# Fitting a minibinder to the surface of CheX

The binding site on CheX, a CheY-P phosphatase from Bacillaceae, posed a problem of mixed chemistry. Methionine and phenylalanine side chains lay among charged residues and exposed backbone, so a binder had to cover greasy patches while supplying partners for any polar groups it shielded from water.

The target sequence was: MTAGEKSMNEIIKDVYNGSIVSVKKIIPIDPEVSAPKLIQPPLRVDFGVMIGYTGNVKGELILQSNDAFFSHIGEKMFGMPVEGDMLDSFAGELGNMIAGSLSTYLSEQGLTTDITHPTILKGDATLSGFKRALLVEVAYPNDQILSIYLLLNN

The 88-residue starting minibinder was: GIRIELPETDEPVRVRATLPSGVAVEVEVSRAGNGRYLFRVALAYPSPSSGRLRVREFDFYFLEDAPDRQRMPEAYVANRAERLAAED

Modelled complex:
Amino acid sequence: MTAGEKSMNEIIKDVYNGSIVSVKKIIPIDPEVSAPKLIQPPLRVDFGVMIGYTGNVKGELILQSNDAFFSHIGEKMFGMPVEGDMLDSFAGELGNMIAGSLSTYLSEQGLTTDITHPTILKGDATLSGFKRALLVEVAYPNDQILSIYLLLNN
Amino acid sequence: GIRIELPETDEPVRVRATLPSGVAVEVEVSRAGNGRYLFRVALAYPSPSSGRLRVREFDFYFLEDAPDRQRMPEAYVANRAERLAAED
């Protein structure tokens, strides 16, 4: 698992920076990114999407927000309404596009990864199978927030 | 808009179009593995201030099993290409 002798701290930095780059690249709304926070389990998610990473980086990426903001993001990305029936499909695709961008970013840093099919988290899902997570809150206009959780299983 | 043919084999598909704004777009779509397409987009347009040709690029993955896999990437490419060109 030693990828060019990178330390765990260097890997965490690459994942953190890559996630910010990826959110800015994919979502066409001007963000304000807060300093990262460490959090402990449990993590409760009312609505979000989870993608797993395997390879040189093992863990999960979770995007969390409310239904209305996910719908708004979709409208900005595709120029068309994202209705309630299609909201889950869109949230999955948003997670996939951001996770794929992060995977490419990590590859450029010498870290080979693969990603899982996205899983929709809804109905007050509780996650506790991790030791620590990095939380990055991304603020958008009109008091909207996208929360990014990076669950690194090392 | 742009019509983007999705690959049916492991061979990439390439398409070119000019968007209504005049932005030229070239899109390459390949099957990236793990159930995803990879879209690589290049756009070209004259700089409004200098008239010189500007080239911008972006890429993204898209799930092969997405219900809207035909329409959503076409919309995203057009929308993002227009936005990038307008920001110049």

The binder's fourth strand lay against the target helix carrying E93, N96 and M97, while its helix met target M77, F78 and the stretch from K25 to P28. At each step, a script mutated the working design, the best found so far. All structures and outcomes were computed rather than measured.

## Step 1: F62Y and Y76S

Judged against the starting design, the F62Y/Y76S variant's predicted hold was far looser. Binder F62 had touched target E93 and M97, while Y76, in the binder's helix, had met target M77, F78 and M97 and hydrogen-bonded to the I26 backbone. No reliable complex emerged. Losing the Y76 ring was a plausible cause, but neither mutation was isolated.

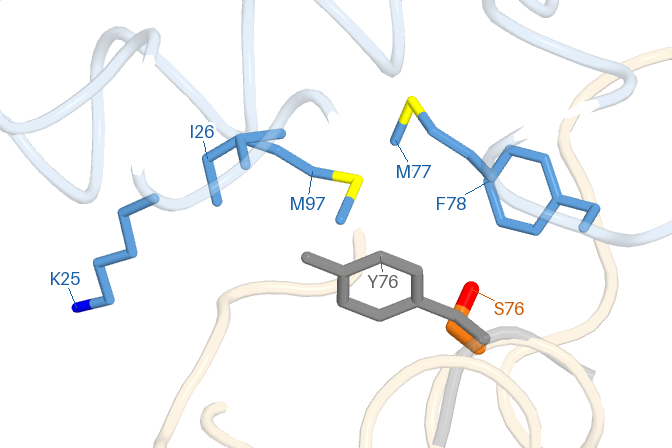
Y76S is overlaid on the earlier pose, with the old side chain gray, the new one orange, and target residues including I26, M77, F78 and M97 blue. In every panel, a dashed line is a polar contact in that particular model; the text goes by what most predictions agree on, which may be fewer bonds.

## Step 2: Y61F

Next came Y61F, which improved predicted binding. On the binder's fourth strand, the ring kept its contact with target G100 but lost the hydrogen bond to T104. That bond may not have repaid the cost of stripping water from the hydroxyl. Y61F joined the working design.

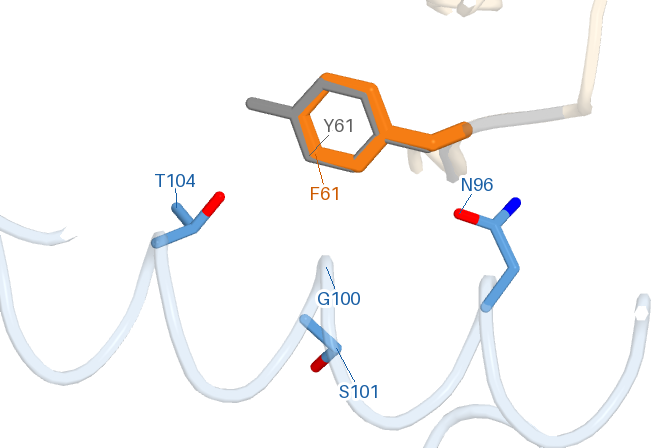
Y61F is shown with target N96, G100, S101 and T104.

## Step 3: A24E and D68K

The A24E/D68K variant was predicted to engage CheX far less strongly than the working design did. Binder A24, on the second strand, had made no steady contact, and loop residue D68 had only grazed target M86. These contacts did not explain why the variant could not be placed reliably.

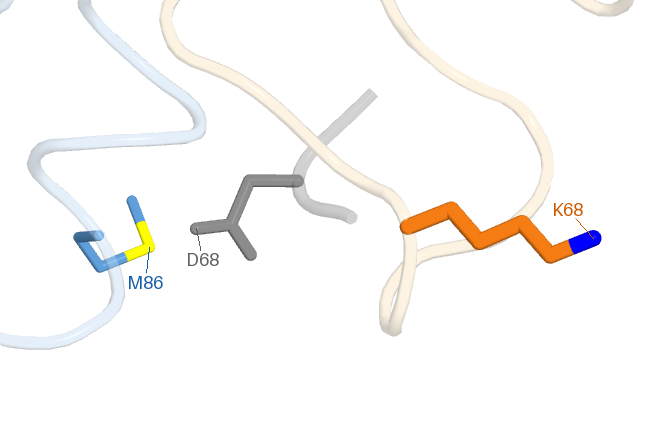
D68K is overlaid on the earlier pose beside target M86.

## Step 4: D59S and R83N

With D59S and R83N, the modelled hold was far looser than the working design's. The binder's strand residue D59 had formed a salt bridge with target K25, and its helix residue R83 had rested against target P28, hydrogen-bonding to that backbone. The variant had no dependable placement, and either shortened side chain could have been responsible.

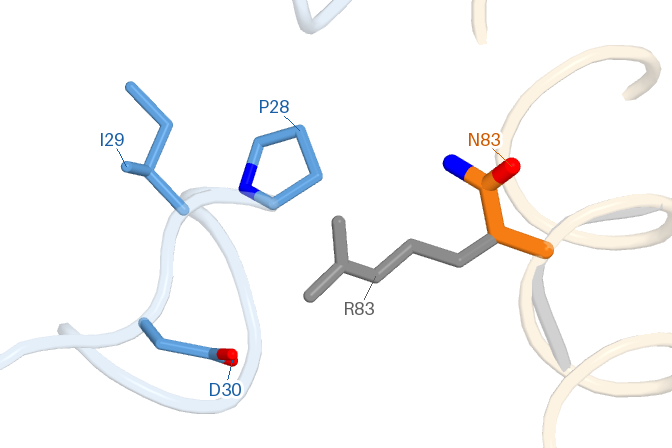
R83N is overlaid on the earlier pose near target P28, I29 and D30.

## Step 5: M72W

M72W followed, and sharply worsened predicted binding. The flexible methionine in the binder's helix had lain against target F78. With tryptophan, no convincing complex appeared, suggesting that the rigid ring did not fit its surroundings.

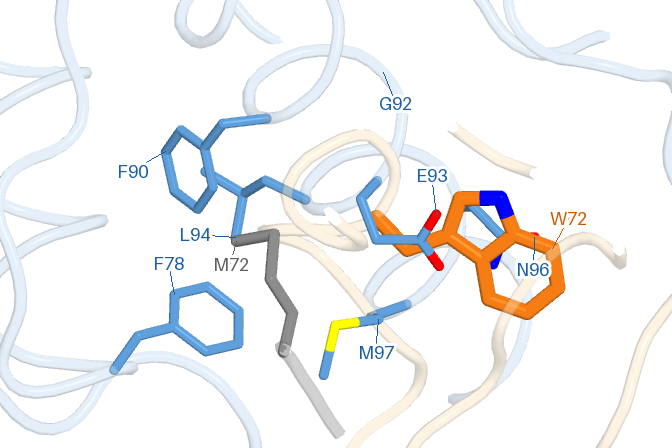
M72W is overlaid on the earlier pose near target F78, F90, E93 and M97.

## Step 6: F62I

The F62I variant was computed to engage the target much less strongly than the working design did. The binder's strand residue F62 had covered target E93 and M97. The variant's placement was uncertain, perhaps because the smaller isoleucine left a gap.

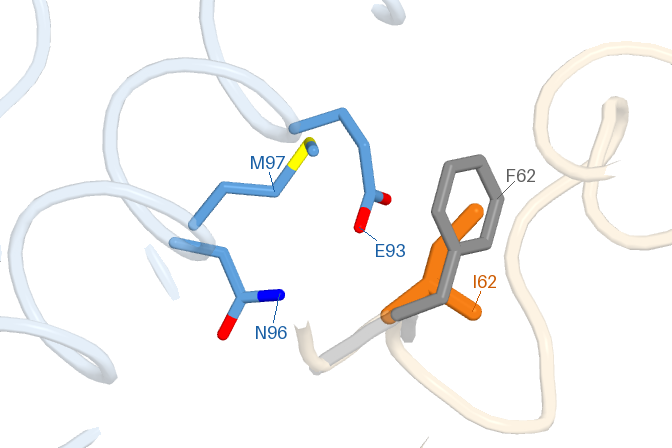
F62I is overlaid on the earlier pose near target E93, N96 and M97.

## Step 7: R71L

Against the working design, the R71L variant's predicted hold was far looser. In the binder's helix, R71 had merely brushed target M80, yet no reliable complex remained. The mutation removed a positive charge, but so faint a contact did not explain the loss.

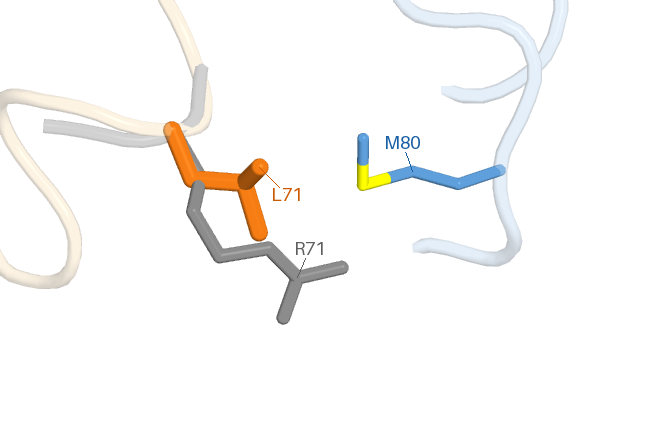
R71L is overlaid on the earlier pose beside target M80.

## Step 8: F62I and M72W

F62I and M72W then came together, and improved predicted binding. Binder I62 kept contact with target E93 but gave up M97, while binder W72 reached beyond target F78 to M86, S89, F90 and E93. The backbone of binder F61 also gained a hydrogen bond to target N96.

Each mutation had been very damaging alone, so the benefit belonged to the pair. Isoleucine probably made room for tryptophan, which in turn filled the vacated space. Both were carried forward.

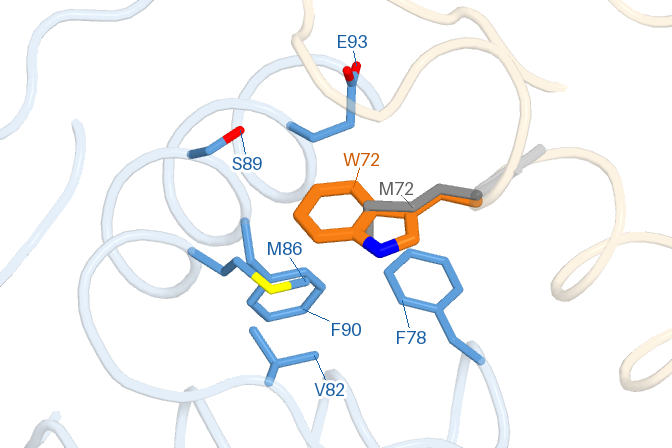
M72W is shown with target F78, M86, S89, F90 and E93.

## Step 9: F60W

The F60W variant was predicted to bind far less strongly than the new working design. This strand position still touched target M97, but binder F61 and L63 lost their backbone hydrogen bonds to target N96 and E93, respectively. The larger ring may have pried the strand away, and contacts gained by binder W72 and N79 did not compensate.

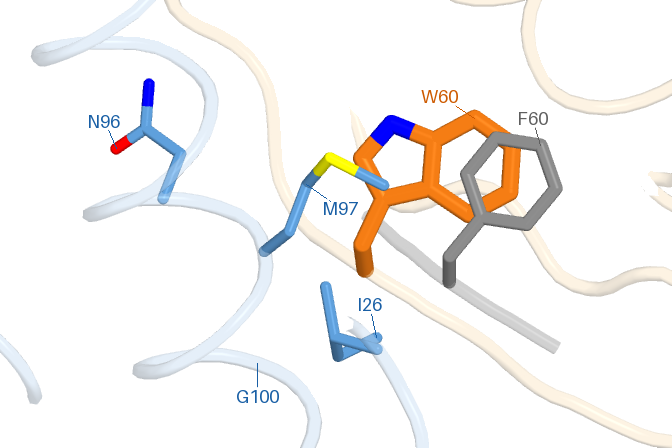
F60W is shown with target I26, N96, M97 and G100.

## Step 10: F61K

The F61K variant's computed hold was much looser than the working design's. Binder F61 had covered target G100 and bonded through its backbone to target N96. The binder now sat differently, with K61 making a backbone-to-backbone hydrogen bond to target T126. The flat surface over glycine probably suited a ring better than a flexible, charged chain.

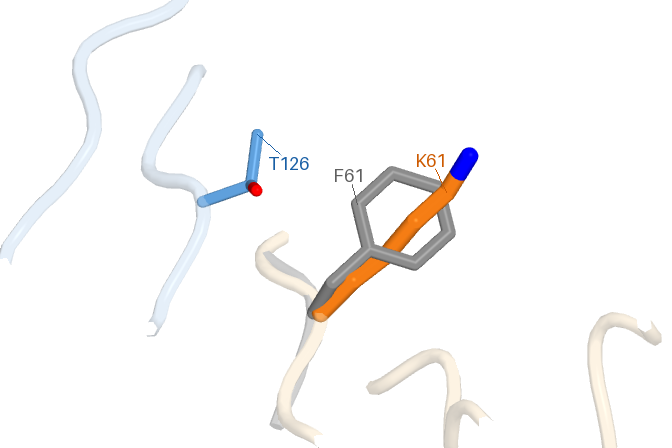
F61K is shown near target T126, with the old binder overlaid on the new pose.

## Step 11: N79W

Next was N79W, which greatly worsened predicted binding. From the binder's helix, N79 had hydrogen-bonded to the backbone of target M77 and F78. No trustworthy arrangement emerged, possibly because tryptophan could not reproduce the amide's geometry.

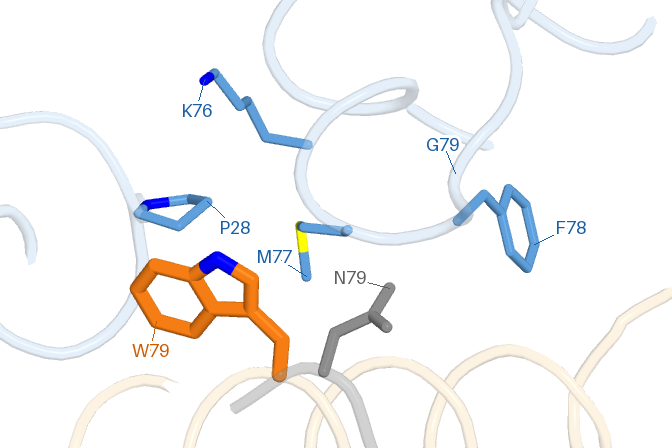
N79W is shown with target K76, M77, F78 and G79.

## Step 12: N79S

The N79S variant was expected to engage CheX far less strongly than the working design did. It too lacked a reliable placement. Serine, though polar, was probably too short to reach the backbone of target M77 and F78. Together, the two substitutions suggested a need for asparagine's particular reach and bonding.

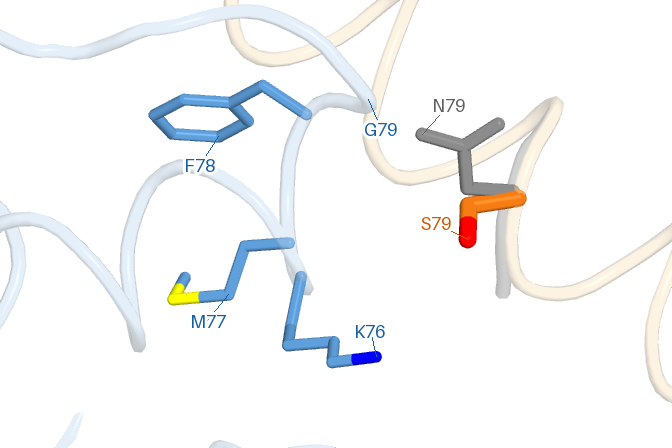
N79S is overlaid on the earlier pose near target K76, M77, F78 and G79.

## Step 13: L63S

Compared with the working design, the L63S variant had a far looser predicted hold. This strand leucine had nestled among target E93, N96, H117 and P118. Serine kept the backbone bond to E93 and added hydrogen bonds to E93 and N96, but lost the packing. Binder N34, F61 and D65 also lost hydrogen bonds, suggesting that leucine's bulk had steadied the wider interface.

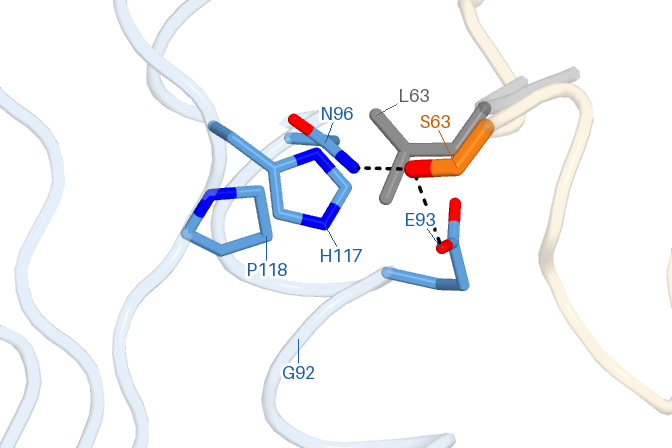
L63S is shown with target E93, N96, H117 and P118.

## Step 14: F60E

F60E followed, and severely worsened modelled binding. The binder's strand residue F60 had leaned on target M97, whereas glutamate yielded no credible complex. A charge was probably costly on this nonpolar patch, and the earlier tryptophan suggested that size mattered too.

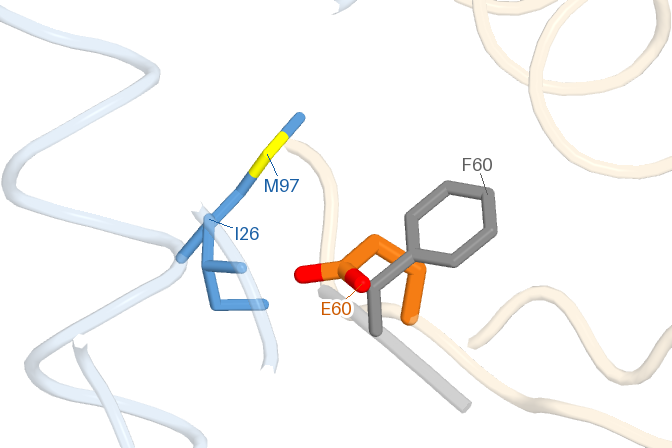
F60E is shown with target I26 and M97.

## Step 15: R83Q

The R83Q variant was predicted to engage the target more strongly than the working design did. In the binder's helix, glutamine stayed against target P28 but lost the hydrogen bond to its backbone. Meanwhile, binder R80 gained contact with target P28 and a hydrogen bond to the K24 backbone. A shorter, neutral neighbour may have let R80 settle closer. R83Q was kept.

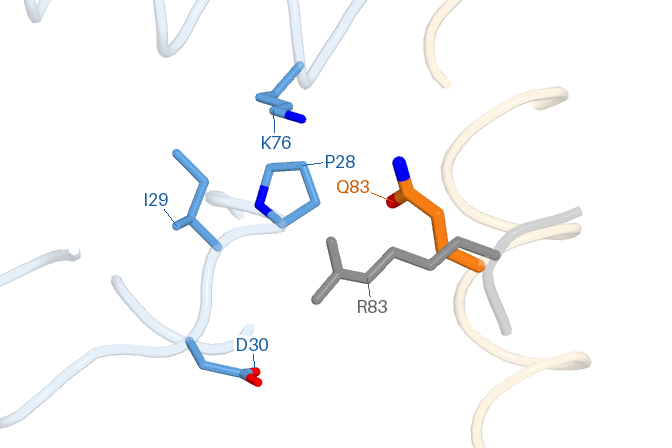
R83Q is shown with target P28, I29, D30 and K76.

## Step 16: R36V

Judged against that working design, the R36V variant's predicted hold was far looser. From the binder's third strand, R36 had lain along target N96 and I115, hydrogen-bonding to N96 and the T116 backbone. Valine instead touched target G100 as the binder shifted, and binder F61 and L63 lost their backbone hydrogen bonds. Arginine's length and polar tip apparently kept the sheet aligned.

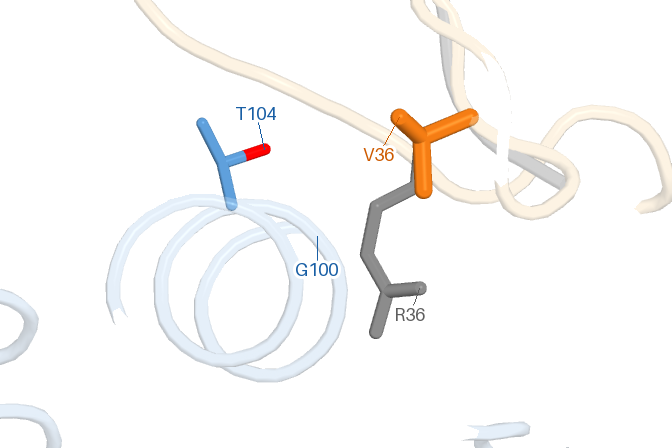
R36V is shown near target G100 and T104, with the old binder overlaid on the new pose.

## Step 17: D68L

Then came D68L, which left predicted binding about the same. In the binder's loop, leucine rested against target M86, which aspartate had only skimmed. The added nonpolar contact brought no evident benefit, and the mutation was not kept.

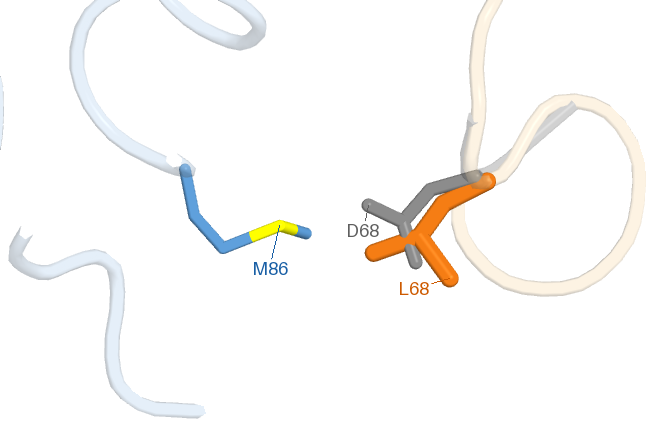
D68L is shown beside target M86.

## The resulting design

The best design carried Y61F, F62I, M72W and R83Q. It was predicted to bind far better than the starting design, with a confidently modelled interface.

Its sequence was: GIRIELPETDEPVRVRATLPSGVAVEVEVSRAGNGRYLFRVALAYPSPSSGRLRVREFDFFILEDAPDRQRWPEAYVANRAEQLAAED

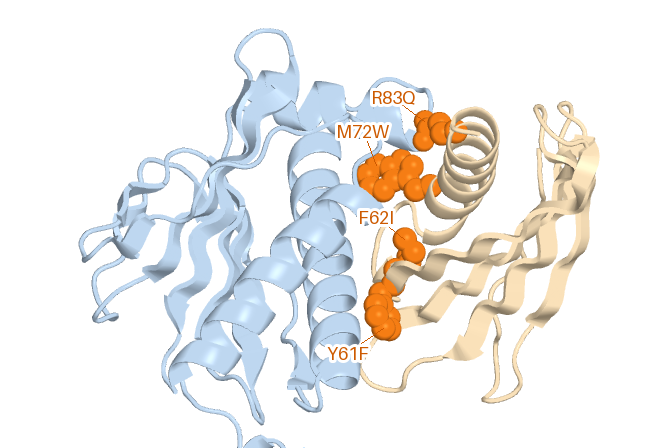
The final complex is shown with the target pale blue, the binder pale orange, and side chains that differ from the start as orange spheres.

## What CheX asked of a binder

The predictions favored nonpolar side chains along the binder's fourth strand: phenylalanine at 60 against target M97, phenylalanine at 61 over target G100, and leucine at 63 beside target H117 and P118. They favored isoleucine at binder position 62 and tryptophan at 72 only as a pair, with the ring reaching target F78 and F90.

The preferred polar residues were binder R36 for target N96 and the T116 backbone, binder N79 for the backbone of target M77 and F78, and a neutral binder Q83 beside target P28. Binder D59 and Y76 seemed worth retaining, although neither was mutated alone, as did R71 despite its faint contact.

The predictions disfavored lysine at binder position 61, glutamate or extra bulk at 60, short replacements at 36 and 63, and both the larger and smaller residues tried at 79. New contacts did not rescue variants that lost the strand's backbone hydrogen bond to target N96, so an added interaction had to be weighed against whatever it displaced.